The target is a response regulator receiver domain-containing protein from Pelagibacterium.

Target sequence: MDVSAGMLAGKRVLVVEDEVMIAYDVAASLTEAGALVVGPCTTVEQAYTVAQTEEIDVALLDVDVAGREVFPVAEVLDRRRIAFMFYTGRPQRERLTADFAHAPVCTKPVRLETLVEALAVLARVPA

Starting minibinder sequence: MSEDEEVREYYEELKRRGVGPAEIWFKVIMKIYGPYMDEEDREELKRKYEELLREGKDASEIFFALVAHAVKILRRRSQ

Predicted structure:
């Protein structure tokens, strides 16, 4: 049974990631799963504007985006009750857990299939 | 009410009851993937959750491991 196919169908997924190859790989996998990708955003300023204004069901946030921390974006998403997860190459689990207890933290690298399915689960719950 | 709305309401109820985050993720993942599993597979997922707890994994580690394991179970059946 291929139950995971289409679980993101029609869901709007914000992607905030400054590494272009990673951003496009993630976006391609999300699109294959039926998602509508918002972004990818490569700067915190871009992502902040998008997080305030766009329809978003779930977000994937790299913690460090072009030398800046993504936390202002995460705070906007929390206020809007949009679920999100962090996808980071830098283990900051203690701080992330303290400040954003409801957001899962995934340390890079991880299989894209798992990342997509994790986003599919989160898209079905509010933050 | 759609399946998405049912999952959302279930999640909100668990949070209102004060259920801890690791257990919330186990229950939500089971609610999403469990209907596509037989009893043996659902028990396998539960045993995986219990194993992760005994290993002292945090809620994020449990979340990603359970998602990966659920997908593995479902892919196994579709082949």

All structures and outcomes described here come from computation, and none has been measured in an experiment.

## Design 1: positions 25, 63 and 64

The binder first receives p.Trp25Leu + p.Phe63Leu + p.Phe64Asp, and predicted binding is much weaker. In the starting design, all three aromatic residues touch target Pro104, with Trp25 and Phe63 also meeting target Leu122, and Phe64 target Met85 and Cys106. The variant cannot be placed reliably. Shrinking two side chains and bringing a charge to a nonpolar patch could each contribute.

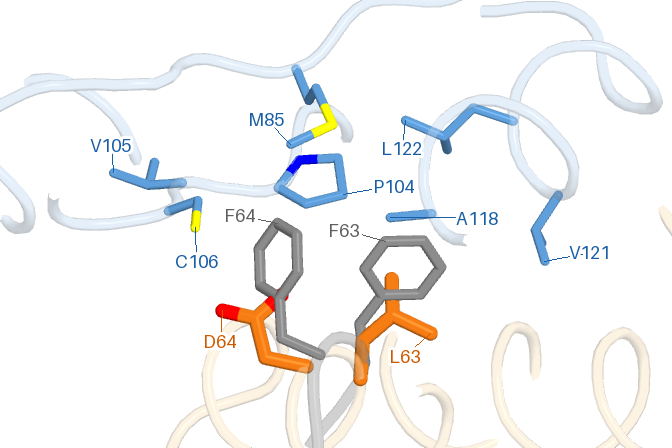
Swaps p.Phe63Leu + p.Phe64Asp overlaid on the starting pose, with old side chains gray, new ones orange and target residues, including Met85, Pro104 and Leu122, blue. Throughout, dashed lines are the polar contacts of just the one model drawn; the text follows the consensus of the predictions, so the two can differ.

## Design 2: positions 4, 11 and 61

With p.Asp4Phe + p.Tyr11Trp + p.Glu61Val, predicted binding is weaker than for the starting design, which remains the incumbent, the best so far. Binder Asp4 forms salt bridges with target Lys11 and Arg124, whereas Phe4 can only rest against them. Binder Trp11 keeps the tyrosine's partners, and Val61 makes no lasting contact. Salt bridges to target Arg81 and Arg93 also disappear, so lost charge pairing is a plausible cause.

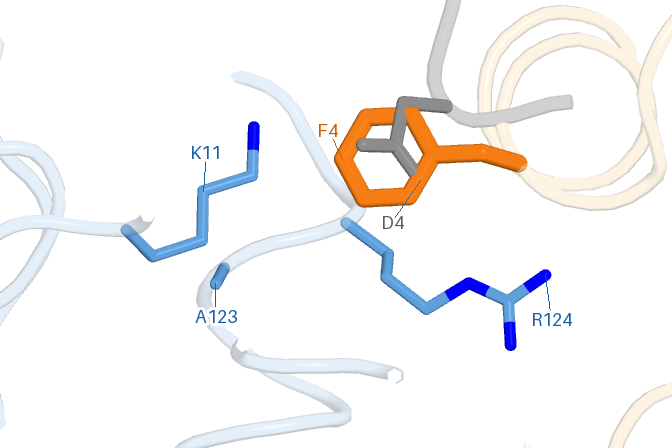
The p.Asp4Phe swap beside target Lys11 and Arg124.

## Design 3: positions 25, 63 and 64

Combining p.Trp25Leu + p.Phe63Leu + p.Phe64Glu makes predicted binding far weaker. Glutamate is longer than the aspartate of design 1 but just as charged, and again no dependable pose emerges. Burying a carboxylate is generally costly, though its effect cannot be separated from that of the two leucines.

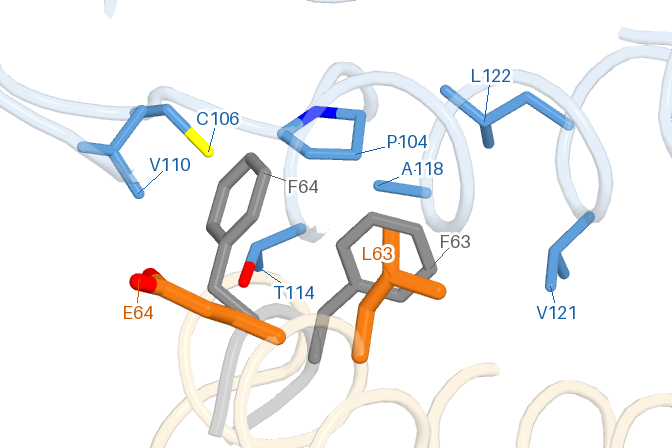
Swaps p.Phe63Leu + p.Phe64Glu with target Pro104, Cys106 and Ala118.

## Design 4: position 64

On its own, p.Phe64Met gives stronger predicted binding, and this design becomes the incumbent. Met64, on binder helix 4, keeps the ring's contacts with target Met85, Cys106 and Ala118 while giving up target Pro104 and Val105. Elsewhere, binder Tyr33 gains packing against target Glu117. A flexible nonpolar chain may fit here more comfortably than a rigid ring, even though it touches less.

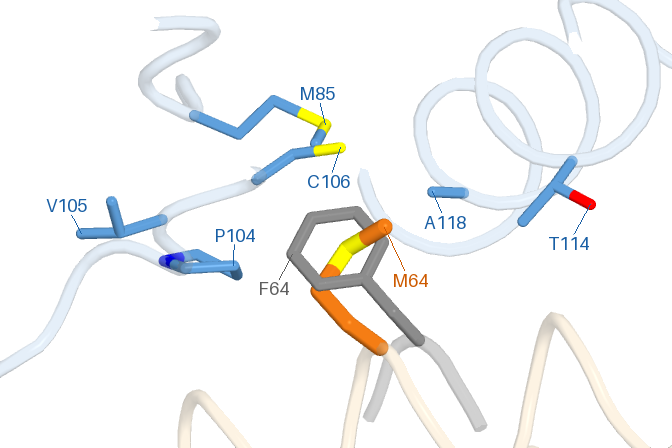
The p.Phe64Met swap among target Met85, Cys106 and Ala118.

## Design 5: position 63

Predicted binding becomes much weaker with p.Phe63Val. Binder Phe63 lies against target Pro104, Ala118, Val121 and Leu122, and valine holds none of them steadily. Binder Tyr33 also loses its hydrogen bond to target Glu117. Since this swap comes alone, it is good evidence that the phenyl ring anchors the interface, probably by filling space that valine cannot reach.

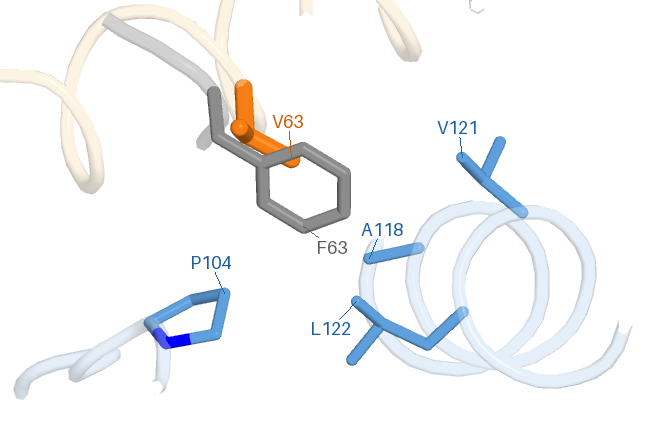
The p.Phe63Val swap facing target Pro104, Ala118, Val121 and Leu122.

## Design 6: positions 17, 25 and 33

The set p.Arg17Thr + p.Trp25Ile + p.Tyr33Phe leaves predicted binding far weaker. On helix 2 of the incumbent, Trp25 covers target Val121, Leu122 and Val125, but the smaller Ile25 finds no stable partner. Binder Phe33 retains target Val121 and lacks the hydroxyl that bonds to target Glu117. Binder position 17 is out of steady contact either way, so suspicion falls on the other two swaps.

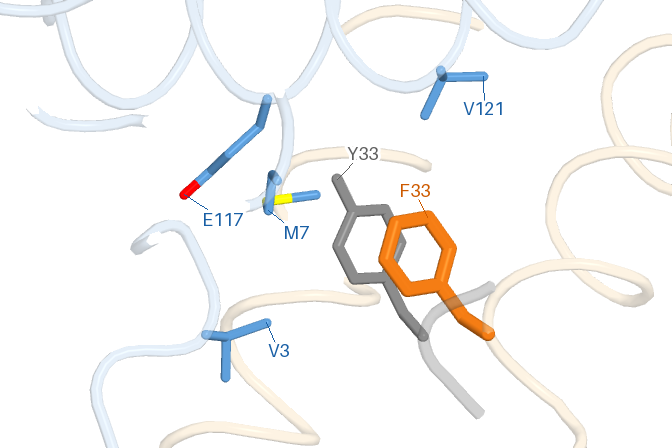
The p.Tyr33Phe swap near target Val3, Glu117 and Val121.

## Design 7: positions 7, 8 and 63

For p.Val7Ile + p.Arg8Lys + p.Phe63Val, predicted binding is much weaker. The conservative swaps on binder helix 1 preserve their contacts, Ile7 with target Arg124 and Lys8 with target Pro126. Binder Val63 again falls out of contact, which design 5 suggests is enough to explain the result.

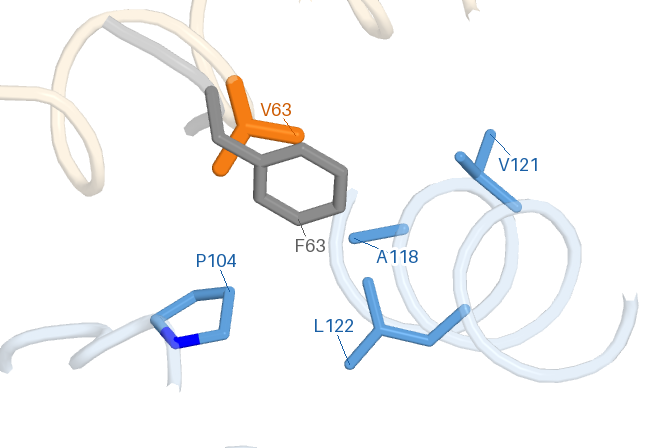
The p.Phe63Val swap with target Pro104, Ala118, Val121 and Leu122.

## Design 8: positions 11, 33 and 71

Next comes p.Tyr11Leu + p.Tyr33Trp + p.Val71Gln, with far weaker predicted binding. Binder Leu11 keeps target Val125 but misses Pro126. Binder Trp33 lies against target Met7 and Val121, without the hydrogen bond to Glu117. The polar binder Gln71 still meets target Glu117 but leaves Glu113. Each swap gives something up, so none can be singled out.

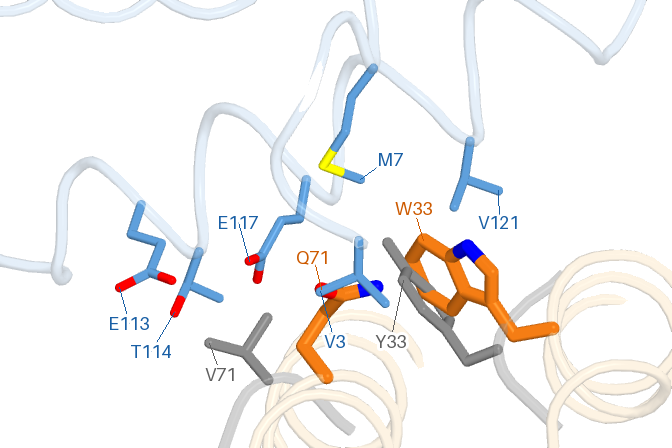
Swaps p.Tyr33Trp + p.Val71Gln near target Met7, Glu113, Glu117 and Val121.

## Design 9: position 67

After p.Val67Ile, predicted binding is essentially unchanged, and the incumbent stays. Binder Val67 touches Glu117 and Ala118 on a target helix, and the longer isoleucine also reaches target Thr114 and Val121. There seems to be room for an extra carbon, but additional contacts do not automatically bring a benefit.

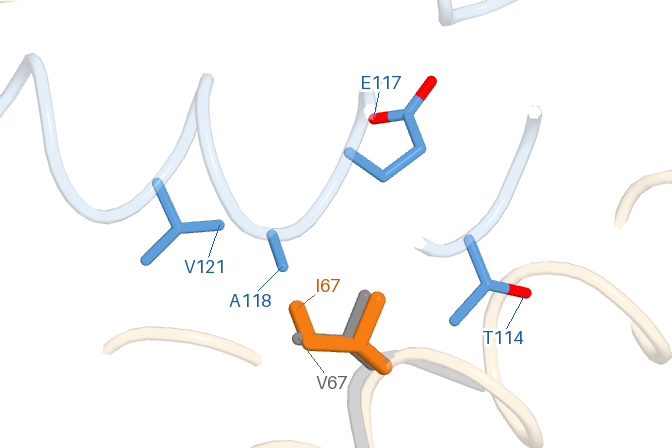
The p.Val67Ile swap against target Thr114, Glu117, Ala118 and Val121.

## Design 10: position 33

Taken alone, p.Tyr33Phe leaves predicted binding about the same and is not kept. The binder's ring loses target Val3 and Glu117, hydrogen bond included, but keeps target Val121 and gains Met7. The hydroxyl thus appears dispensable, or is offset by gains such as a salt bridge from binder Glu12 to target Arg81. This makes p.Trp25Ile the likelier cause in design 6.

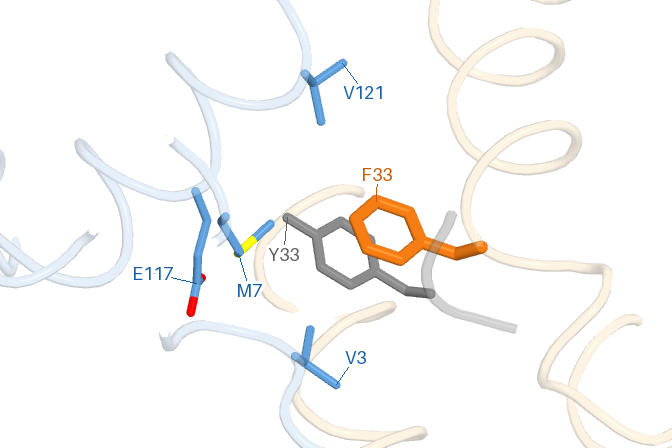
The p.Tyr33Phe swap with target Val3, Met7, Glu117 and Val121.

## Design 11: positions 25, 63 and 67

Predicted binding is much weaker with p.Trp25Leu + p.Phe63Leu + p.Val67Ile. The complex is too uncertain to assign new contacts. Because isoleucine at 67 is tolerated alone, the leucines probably fail to replace the broad rings over target Val121 and Leu122. Unlike in designs 1 and 3, this happens with no acid at binder position 64.

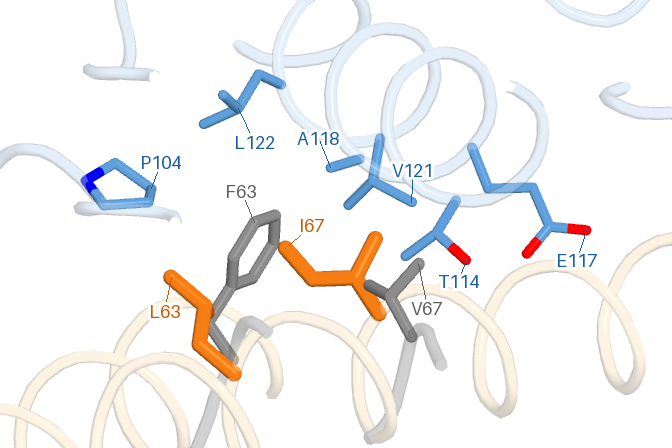
Swaps p.Phe63Leu + p.Val67Ile with target Pro104, Glu117, Ala118 and Leu122.

## Design 12: positions 61, 67 and 71

Together, p.Glu61Asp + p.Val67Ile + p.Val71Ile make predicted binding stronger, and all three join Met64 in the new incumbent. Binder Ile67 keeps target Glu117 and Ala118, while Ile71 retains target Glu117 and trades Glu113 for Thr114. Neither acid at binder position 61 makes a lasting contact. The larger side chains may seat helix 4 more snugly, but no single swap can take the credit.

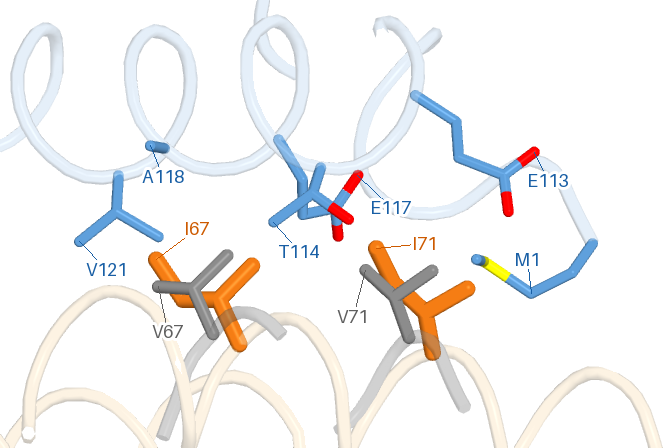
Swaps p.Val67Ile + p.Val71Ile along target Thr114, Glu117 and Ala118.

## Design 13: positions 12, 67 and 78

Against this incumbent, p.Glu12Met + p.Ile67Arg + p.Ser78Lys gives far weaker predicted binding. Binder Met12 still touches target Pro126, and Lys78 drops a marginal contact with target Met1. Binder Arg67 and Arg75 both gain salt bridges to target Glu117, yet binder Tyr33 loses its hydrogen bond there, and some packing on target Val3 and Val121 goes too. A long, charged side chain may disturb its neighbors by more than a salt bridge repays.

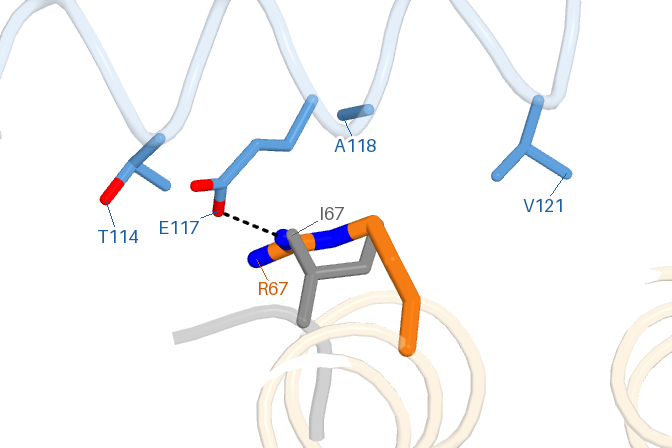
The p.Ile67Arg swap beside target Glu117 and Ala118.

## Design 14: positions 12, 63 and 78

With p.Glu12Tyr + p.Phe63Arg + p.Ser78Ala, predicted binding is much weaker, and there is no trustworthy pose to inspect. In the incumbent, Glu12 touches only target Pro126 and Ser78 grazes target Met1. The likeliest problem is therefore the arginine, which brings a charge to the nonpolar site of binder Phe63.

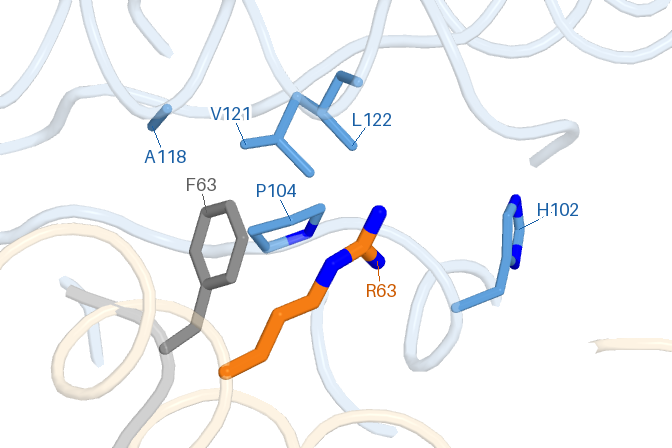
The p.Phe63Arg swap with target Pro104, Val121 and Leu122.

## Design 15: positions 12, 28 and 63

The swaps p.Glu12Asn + p.Val28His + p.Phe63Trp yield far weaker predicted binding. The binder has no well-defined placement, so any explanation is tentative. Tryptophan may be too bulky for the space beside target Pro104 and Leu122. Alternatively, histidine may fit poorly where binder Val28 only brushes target Val121.

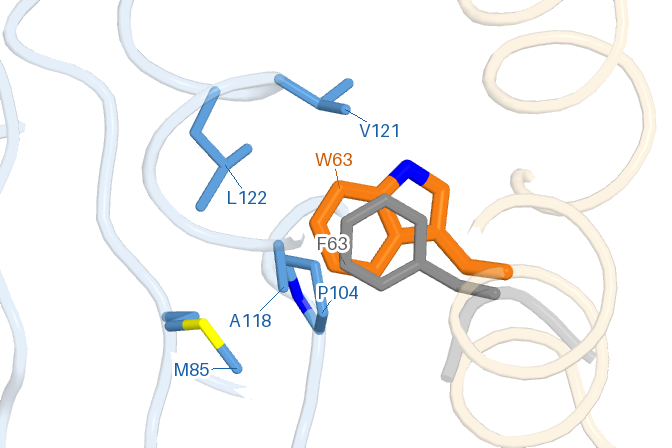
The p.Phe63Trp swap with target Met85, Pro104 and Leu122.

## Design 16: position 71

Reversing an earlier swap with p.Ile71Val makes no appreciable difference to predicted binding, and the incumbent keeps Ile71. Valine returns from target Thr114 to Glu113 while staying on Glu117. Either branched side chain seems adequate, so position 71 alone is unlikely to explain design 12.

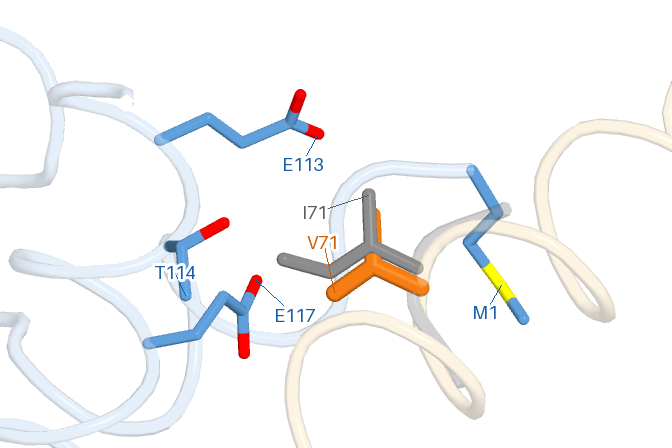
The p.Ile71Val swap near target Glu113, Thr114 and Glu117.

## Design 17: positions 3, 15 and 64

Predicted binding holds roughly level with p.Glu3Gln + p.Lys15Asn + p.Met64Ile, and the incumbent stands. Binder positions 3 and 15 make at most glancing contacts before and after. Binder Ile64 keeps target Cys106 and exchanges target Met85 and Ala118 for Val110, suggesting that this patch accepts more than one aliphatic shape.

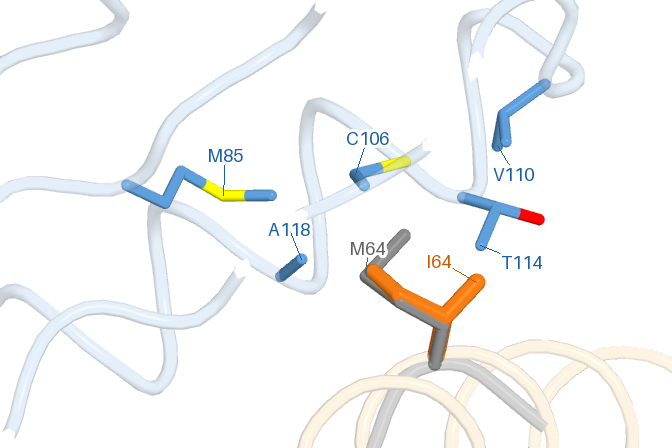
The p.Met64Ile swap among target Met85, Cys106, Val110 and Ala118.

## What the target wants

The best design overall is design 12, which carries p.Glu61Asp + p.Phe64Met + p.Val67Ile + p.Val71Ile. Its predicted binding is stronger than the starting design's, and its interface is modelled with confidence.

Final sequence: MSEDEEVREYYEELKRRGVGPAEIWFKVIMKIYGPYMDEEDREELKRKYEELLREGKDASDIFMALIAHAIKILRRRSQ

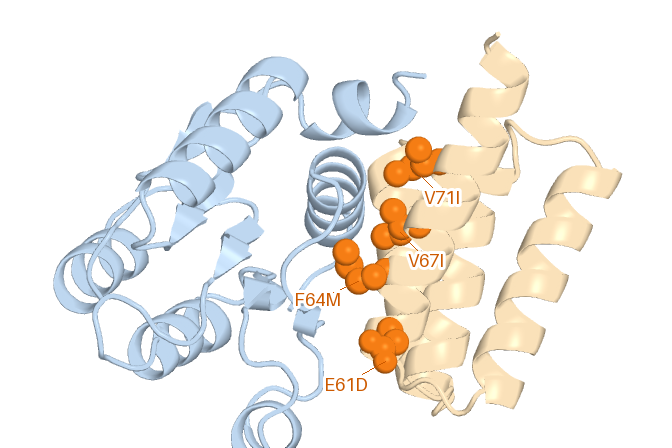
The whole final complex, with the target pale blue, the binder pale orange and side chains that differ from the start as orange spheres.

The predictions favor, above all, phenylalanine at binder position 63, set against target Pro104, Ala118, Val121 and Leu122. Every design that replaces it has much weaker predicted binding, although only valine is tested alone. They also favor keeping binder Trp25 over target Leu122 and Val125, an inference drawn from combined swaps.

Along binder helix 4, methionine is preferred to phenylalanine at 64, where isoleucine also appears acceptable. Positions 67 and 71 suit valine or isoleucine against the target helix around Glu117, and the best design has isoleucine at both, together with Asp61. Binder position 33 takes tyrosine or phenylalanine next to target Val121. On binder helix 1, Asp4 is probably worth keeping for its salt bridge to target Arg124.

The predictions argue against shrinking binder positions 25 and 63. With less certainty, since these swaps come in combinations, they also discourage tryptophan at 33 or 63 and charged side chains at 63, 64 or 67, even where a new salt bridge can form.